Designing a minibinder against a bacterial polymerase beta nucleotidyltransferase domain-containing protein

This site poses a mixed chemical problem: acidic side chains, arginines and exposed aromatic rings share one surface, and a binder has to cover the greasy parts without stranding the charges. The target was a bacterial polymerase beta nucleotidyltransferase domain-containing protein, and the binder was helical and 84 residues long.

Target sequence: MELDTVTVTQRKEALERELHRIIATLIEQYKPEKIILFGSLATGRMHEWSDIDLLIIKETDKRPLDRPTDIMAMRNYPRIAMDIFIYTPQELAYLMKHGSQFIEEILEQGKVLYEKDNQGVASSSA

Starting binder: SEIVRELVAELDAFRYTDIDVDILEELAEGYDEEAREYVERIRELKEKRDSSEGEDRRYYDRQYRQAVLLFLLYLIFEEIVRED

Computed backbone of the complex, before any changes:
């Protein structure tokens, strides 16, 4: 028997609800430059244990190890696990320059959910 | 630059395999107290994952993985500053 399609569908719906809630909170309170969804929710390769994976681009003077604290405080539903990676634009560019396979795959397979200048601009062509 | 490339390679490799926290501890010795303290956080998360099952295990595994990747990014940045 194939994976239970109803169970995967229910999980996808739950993840999408939490994602929308978190994205709205991030835009309002954290004010990132860009939010990219990646991983199984972005590719559609879902399973029962799929989680939310976000790459967040944010101009900040905060050291990387301190950055997750602000976002952890915004979560309303901790039972859905999240991978949240926060880079400045410069850090992202440096990882790309040095050939980070992790970052390259996120940019190729991920979905841009928010970009500061993307509201009302025709950026949906890709 | 060679040290940065090695750190980037560790970052990329981690997404496919687990990592020995003792290696992270050795790396942190070359940096600062924030890095060394953060390795203890990583170790705690890995222990929580290893002692958990099901949903809790996946939750702690995700937090552990995020912490490792953030730690390696921190070291990459510190190396960039040192090279300037």
């Amino acid at each position: 028997m194939e994976l239970d399609t109803v169970t995967v569908t229910q999980r996808k719906e739950a993840l999408e609800r939490e994602l929308h809630r978190i994205i709205a909170t991030l835009i309002e309170q954290y004010k990132p430059e860009k939010i990219i969804l990646f991983g199984s929710l972005a590719t559609g390769r879902m399973h029962e244990w799929s989680d939310i994976d976000l790459l967040i681009i944010k101009e900040t003077d905060k050291r990387p190890l301190d950055r997750p604290t602000d976002i952890m405080a915004m979560r309303n539903y901790p039972r859905i696990a999240m991978d949240i990676f926060i880079y400045t634009p410069q850090e992202l560019a440096y990882l790309m320059k040095h050939g980070s396979q992790f970052i390259e795959e996120i940019l190729e397979q991920g979905k841009v959910l928010y970009e500061k200048d993307n509201q009302g601009v025709a950026s949906s062509s890709a | 630059s060679e040290i940065v490339r090695e750190l980037v390679a560790e970052l990329d490799a981690f997404r496919y395999t687990d990592i020995d926290v003792d290696i992270l501890e050795e790396l942190a010795e070359g940096y600062d107290e924030e890095a060394r303290e953060y390795v203890e956080r990583i170790r705690e998360l890995k222990e929580k994952r290893d002692s958990s099952e099901g949903e809790d295990r996946r939750y702690y595994d995700r937090q552990y993985r995020q912490a490792v990747l953030l730690f390696l990014l921190y070291l990459i940045f510190e190396e960039i500053v040192r090279e300037d």

All structures and binding changes here came from computation, not measurement. Each variant was made by swapping binder residues in the template, meaning the best design so far.

1. p.Gln66Val replaced a helix 4 glutamine that hydrogen-bonded to the backbone of target Ile84. Scoring it suggested poorer binding. The variant could not be placed reliably, perhaps because valine cannot supply that hydrogen bond.

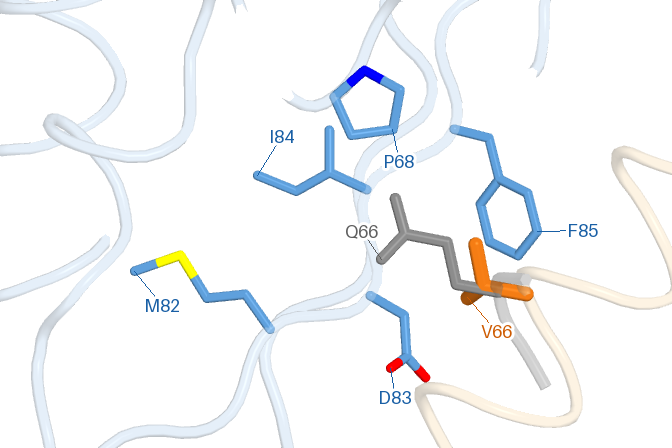
p.Gln66Val near target Asp83, Ile84 and Phe85, with the old side chain gray, the new one orange and target residues blue. Throughout, dashed lines are the polar contacts of just the one model drawn; the discussion ignores those that don't recur across predictions.

2. p.Arg58Asn/p.Leu69Glu/p.Ile80Val changed helix 4 residues that met target Trp49 and Asp51, Phe85, and Tyr94, respectively. By the model's reckoning, it bound about as well as the template, which was kept. Asn58 only grazed target Trp49, while the other two retained their partners. Losing the salt bridge to target Asp51 may have been offset by less repulsion from target Arg11.

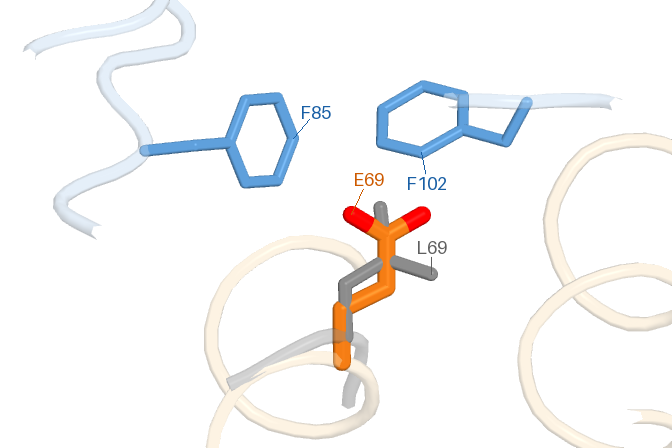
p.Leu69Glu beside target Phe85 and Phe102.

3. p.Asp12Ser/p.Arg58Lys/p.Glu83Ser altered Arg58, the noncontacting Glu83, and helix 1's Asp12, which hydrogen-bonded to target Ser100 and the backbone of Gln101 and Phe102. The binder was expected to bind less tightly. No dependable pose emerged. I suspect serine could not replace a carboxylate accepting several hydrogen bonds, though that swap was not isolated.

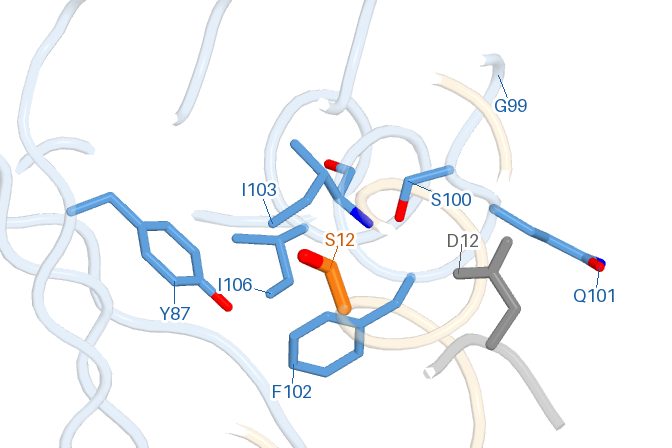
p.Asp12Ser, laid onto the earlier design's pose, near target Ser100, Gln101 and Phe102.

4. p.Tyr38Ile/p.Glu55Lys/p.Arg58Tyr changed helix 3's Tyr38, which rested on target Leu65, plus Arg58 and the unengaged Glu55. In a word, the prediction was worse. Ile38 and Tyr58 still reached target Leu65 and Trp49, but the Asp51 salt bridge vanished, as did packing elsewhere on target Pro64 and Pro68. Either loss could have mattered.

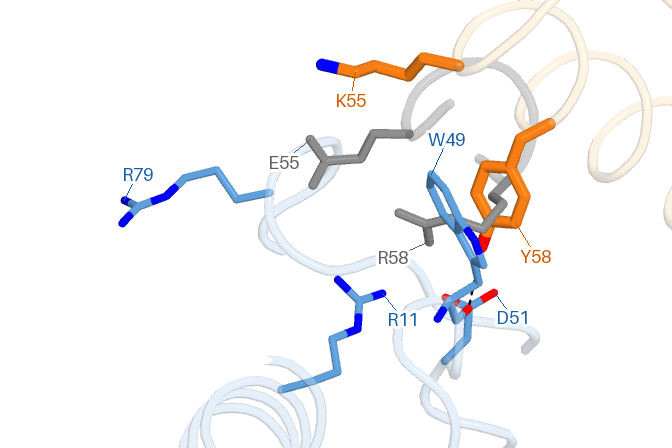
p.Arg58Tyr/p.Glu55Lys with target Arg11, Trp49, Asp51 and Arg79.

5. p.Asp32Tyr/p.Arg62Asn/p.Gln63Tyr replaced two marginal contacts and helix 4's Arg62, which paired with target Asp51, Asp53 and Asp83. Scoring pointed to poorer binding. The pose was uncertain, but taking a positive charge away from that acidic cluster was a plausible cause.

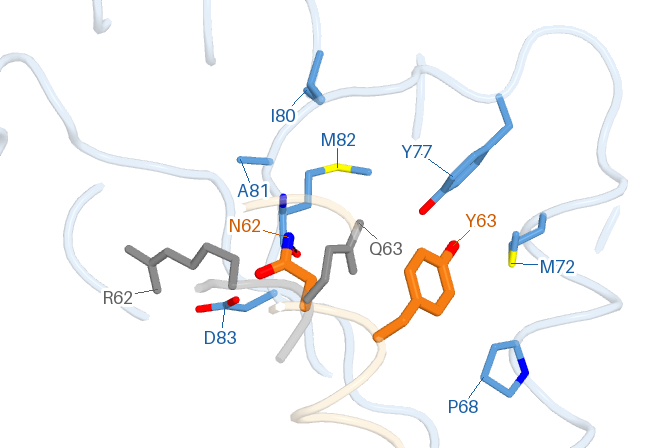
p.Arg62Asn/p.Gln63Tyr near target Met72, Ala81 and Asp83.

6. p.Tyr38Asn alone removed the ring lying against target Leu65. The model rated this a weaker binder than the template. Asn38 maintained that contact, but binder Tyr74 came off target Pro64, suggesting that the bulky Tyr38 supported neighboring packing.

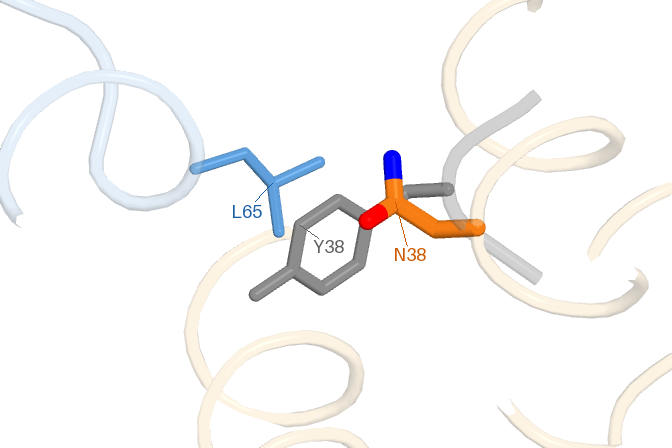
p.Tyr38Asn beside target Leu65.

7. p.Tyr74Arg replaced a helix 4 tyrosine that hydrogen-bonded to target Arg63 and covered Pro64 and Leu65. Looser binding was expected. Arginine preserved the packing but lost the hydrogen bond, and its charge probably suited the neighborhood of target Arg63 poorly.

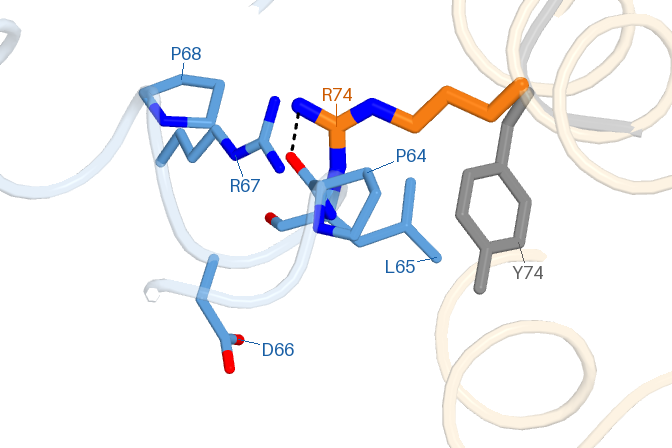
p.Tyr74Arg, with the old binder laid onto the new pose, near target Pro64, Leu65 and Arg67.

8. p.Val8Glu/p.Glu34Lys/p.Glu83Lys changed Val8, which touched target Ser100, Glu34, which formed a salt bridge with target Arg63, and the unengaged Glu83. My one-word summary of the prediction would be worse. No trustworthy placement was found. Charge reversal opposite target Arg63 may have contributed, though the swaps cannot be separated.

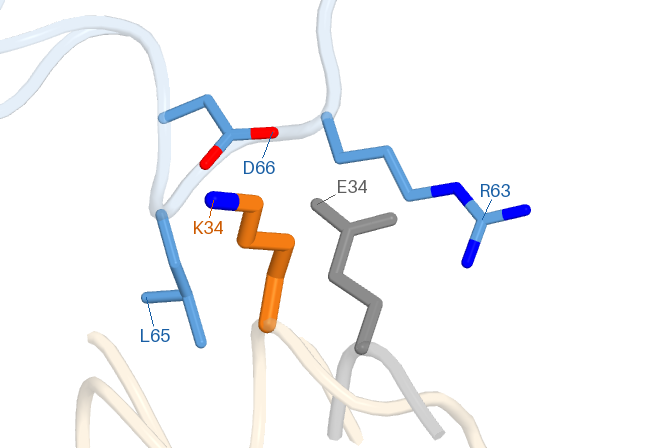
p.Glu34Lys near target Arg63, Leu65 and Asp66.

9. p.Ile80Phe enlarged a residue near the end of helix 4 that leaned on target Tyr94. Scoring suggested essentially unchanged binding, so the starting design remained the template. The ring also reached target Gln90, but binder Asp12 lost its hold on target Ser100, possibly cancelling any gain.

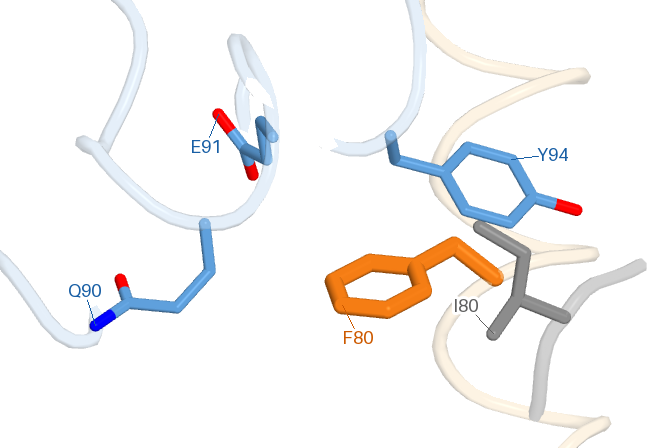
p.Ile80Phe with target Gln90, Glu91 and Tyr94.

10. p.Arg62Lys/p.Gln66Val/p.Leu69Asn changed successive turns of helix 4, facing the target's aspartate cluster, Ile84 and Phe85. By the model's reckoning, this was a far stronger binder, and it became the template. Lys62 kept salt bridges to target Asp51 and Asp83, Val66 sat against target Asp83 and Phe85, and Asn69 added a hydrogen bond to target Tyr87 while still touching Phe85. Since valine alone had hurt in variant 1, the three may have fitted as a set, or the other two outweighed it.

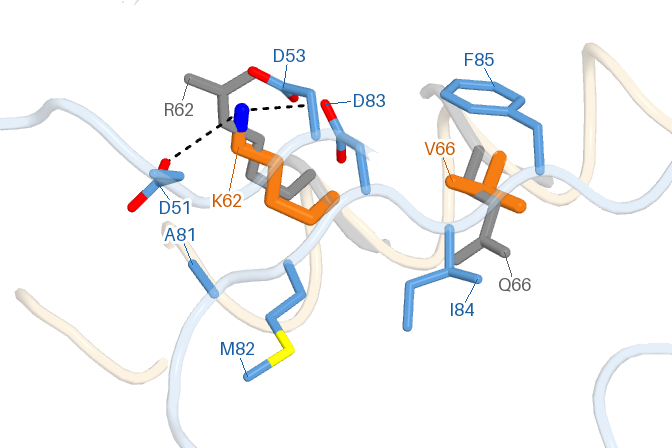
p.Arg62Lys/p.Gln66Val with target Asp51, Asp53, Asp83 and Phe85.

11. p.Tyr59Phe/p.Leu73Gln/p.Tyr74Phe involved Tyr59 on target Arg79, Leu73 on target Pro64, Tyr87 and Glu91, and Tyr74 on target Arg63 through Leu65. The variant was expected to bind less tightly. Phe74 held its contacts, Phe59 disengaged, and Gln73 hydrogen-bonded to target Glu91 and the Ile86 backbone. Those bonds may not have repaid the cost of stripping water from an amide.

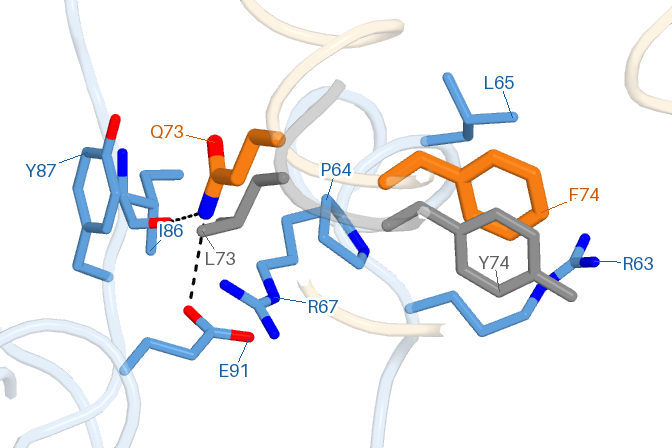
p.Leu73Gln/p.Tyr74Phe among target Pro64, Ile86, Tyr87 and Glu91.

12. p.Val4Ile/p.Leu11Lys/p.Val66Gln changed helix 1 contacts with target Tyr94 and Phe102 and restored glutamine opposite target Asp83 and Phe85. Put briefly, the prediction was far worse. Ile4 and Lys11 made no lasting contact, and Gln66 merely brushed target Met82 and Asp83 without regaining its backbone bond. Lost nonpolar cover over the target's rings was a likely cause.

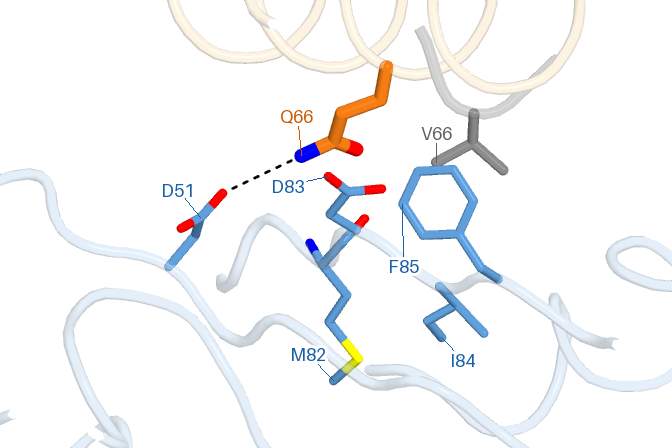
p.Val66Gln near target Met82, Asp83, Ile84 and Phe85.

13. p.Arg58Leu/p.Asn69Gln/p.Phe71Gln altered the partners of target Trp49 and Asp51, Phe85 and Tyr87, and Leu65, respectively. Scoring suggested much poorer binding. Leu58 lost contact, Gln71 scarcely reached target Leu65, and Gln69 lay against target Phe85 and Phe102 without the Tyr87 hydrogen bond. Variant 2 had tolerated losing Arg58, so the longer amide or the missing ring may have mattered more.

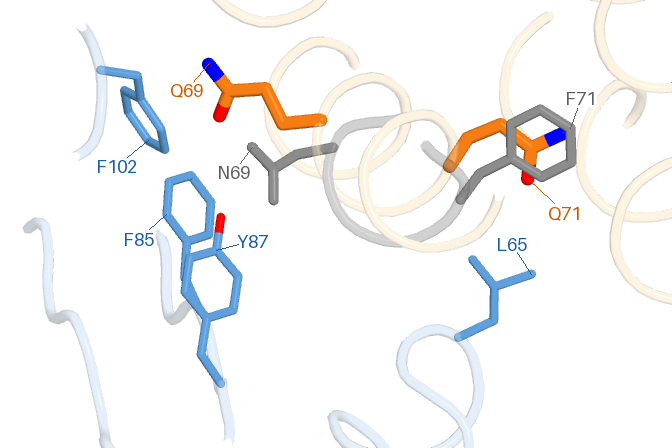
p.Asn69Gln/p.Phe71Gln with target Leu65, Phe85, Tyr87 and Phe102.

14. p.Tyr38His/p.Tyr59Lys/p.Leu70Lys replaced Tyr38 on target Leu65, Tyr59 on target Arg79, and Leu70 on target Pro64, Pro68 and Tyr87. The model judged it a far weaker binder than the template. It found no convincing pose. Lysines beside an arginine and within a largely nonpolar patch could both have been costly, as could losing Tyr38.

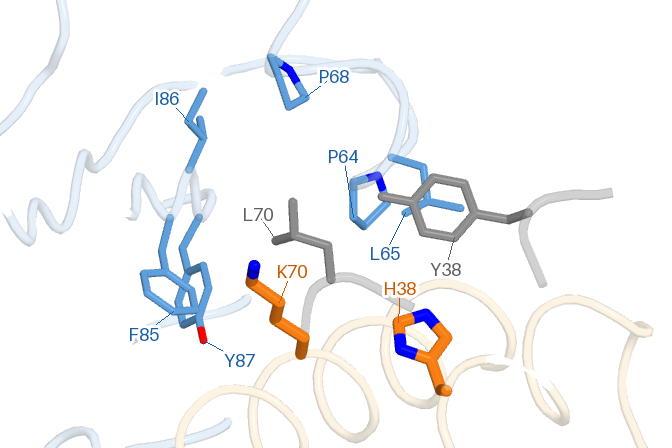
p.Leu70Lys/p.Tyr38His near target Pro64, Leu65, Pro68 and Tyr87.

15. p.Glu78Lys reversed a helix 4 charge that had no stable target partner. Tighter binding was expected, and the swap was carried forward. Lys78 also stayed clear of the target, although binder Phe14 now met target Phe85 and Phe102. The contacts offered no direct explanation.

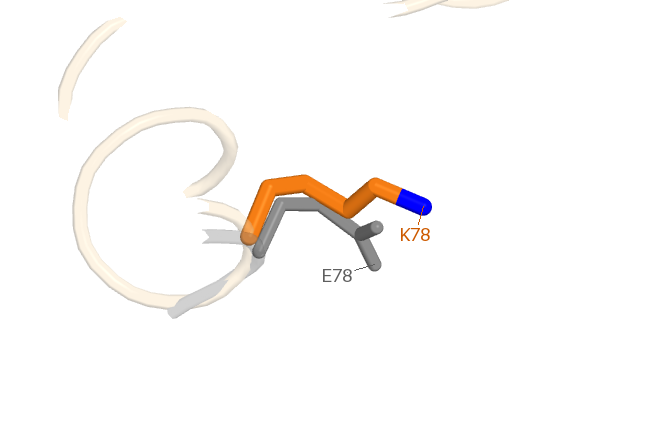
p.Glu78Lys, with no target residue close enough to draw.

16. p.Arg65His/p.Leu70Asn/p.Ile80Ala changed the noncontacting Arg65, Leu70 on target Pro64, Pro68 and Tyr87, and Ile80 on target Tyr94. In a word, the prediction was better, and this became the template. Asn70 hydrogen-bonded to the backbone of target Pro64, Ala80 still touched target Tyr94, and binder Glu37 gained a salt bridge to target Arg63, while binder Arg15 lost one to target Glu105. A short, neutral amide may have suited that backbone, but no swap was tested alone.

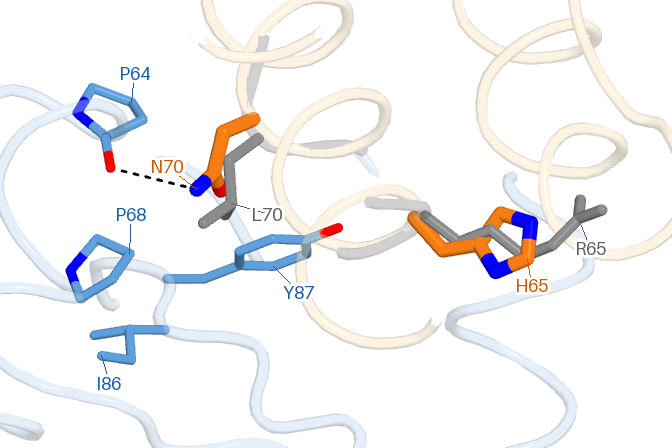
p.Leu70Asn/p.Arg65His with target Pro64, Pro68, Ile86 and Tyr87.

Variant 16 was the overall best, predicted to bind far better than the start. It carried p.Arg62Lys/p.Arg65His/p.Gln66Val/p.Leu69Asn/p.Leu70Asn/p.Glu78Lys/p.Ile80Ala.

Final binder: SEIVRELVAELDAFRYTDIDVDILEELAEGYDEEAREYVERIRELKEKRDSSEGEDRRYYDKQYHVAVNNFLLYLIFKEAVRED

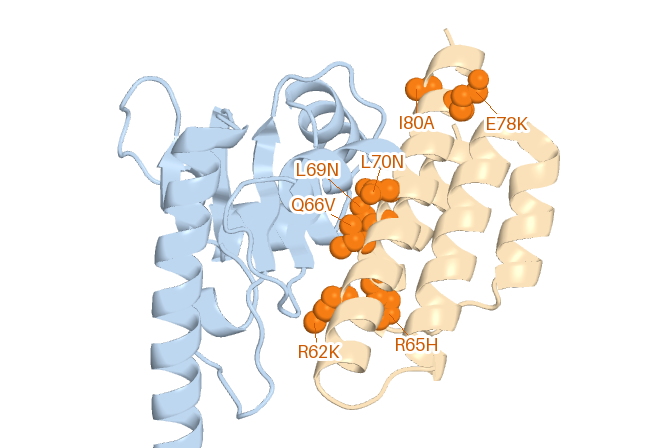
The final complex, with the target pale blue, the binder pale orange and side chains that differ from the start as orange spheres.

For this target, the predictions favored a helix 4 matched to each patch it crossed: a positive charge at binder position 62 for the target's aspartates, leucine at 73, and short amides at 69 and 70 to hydrogen-bond with target Tyr87 and the Pro64 backbone. Valine at 66 covered target Phe85, but was favored only alongside Lys62 and Asn69. Binder position 80 tolerated several sizes, and lysine was preferred to glutamate at 78.

Around that helix, they favored keeping binder Leu11 and Asp12 against target Ser100 through Phe102, Tyr38 on target Leu65, and acidic residues near target Arg63. They argued against shrinking Tyr38, putting positive charges opposite the target's arginines, or placing lysine on its nonpolar patches. Much of this rested on grouped swaps, so I would trust the combinations more than any single substitution.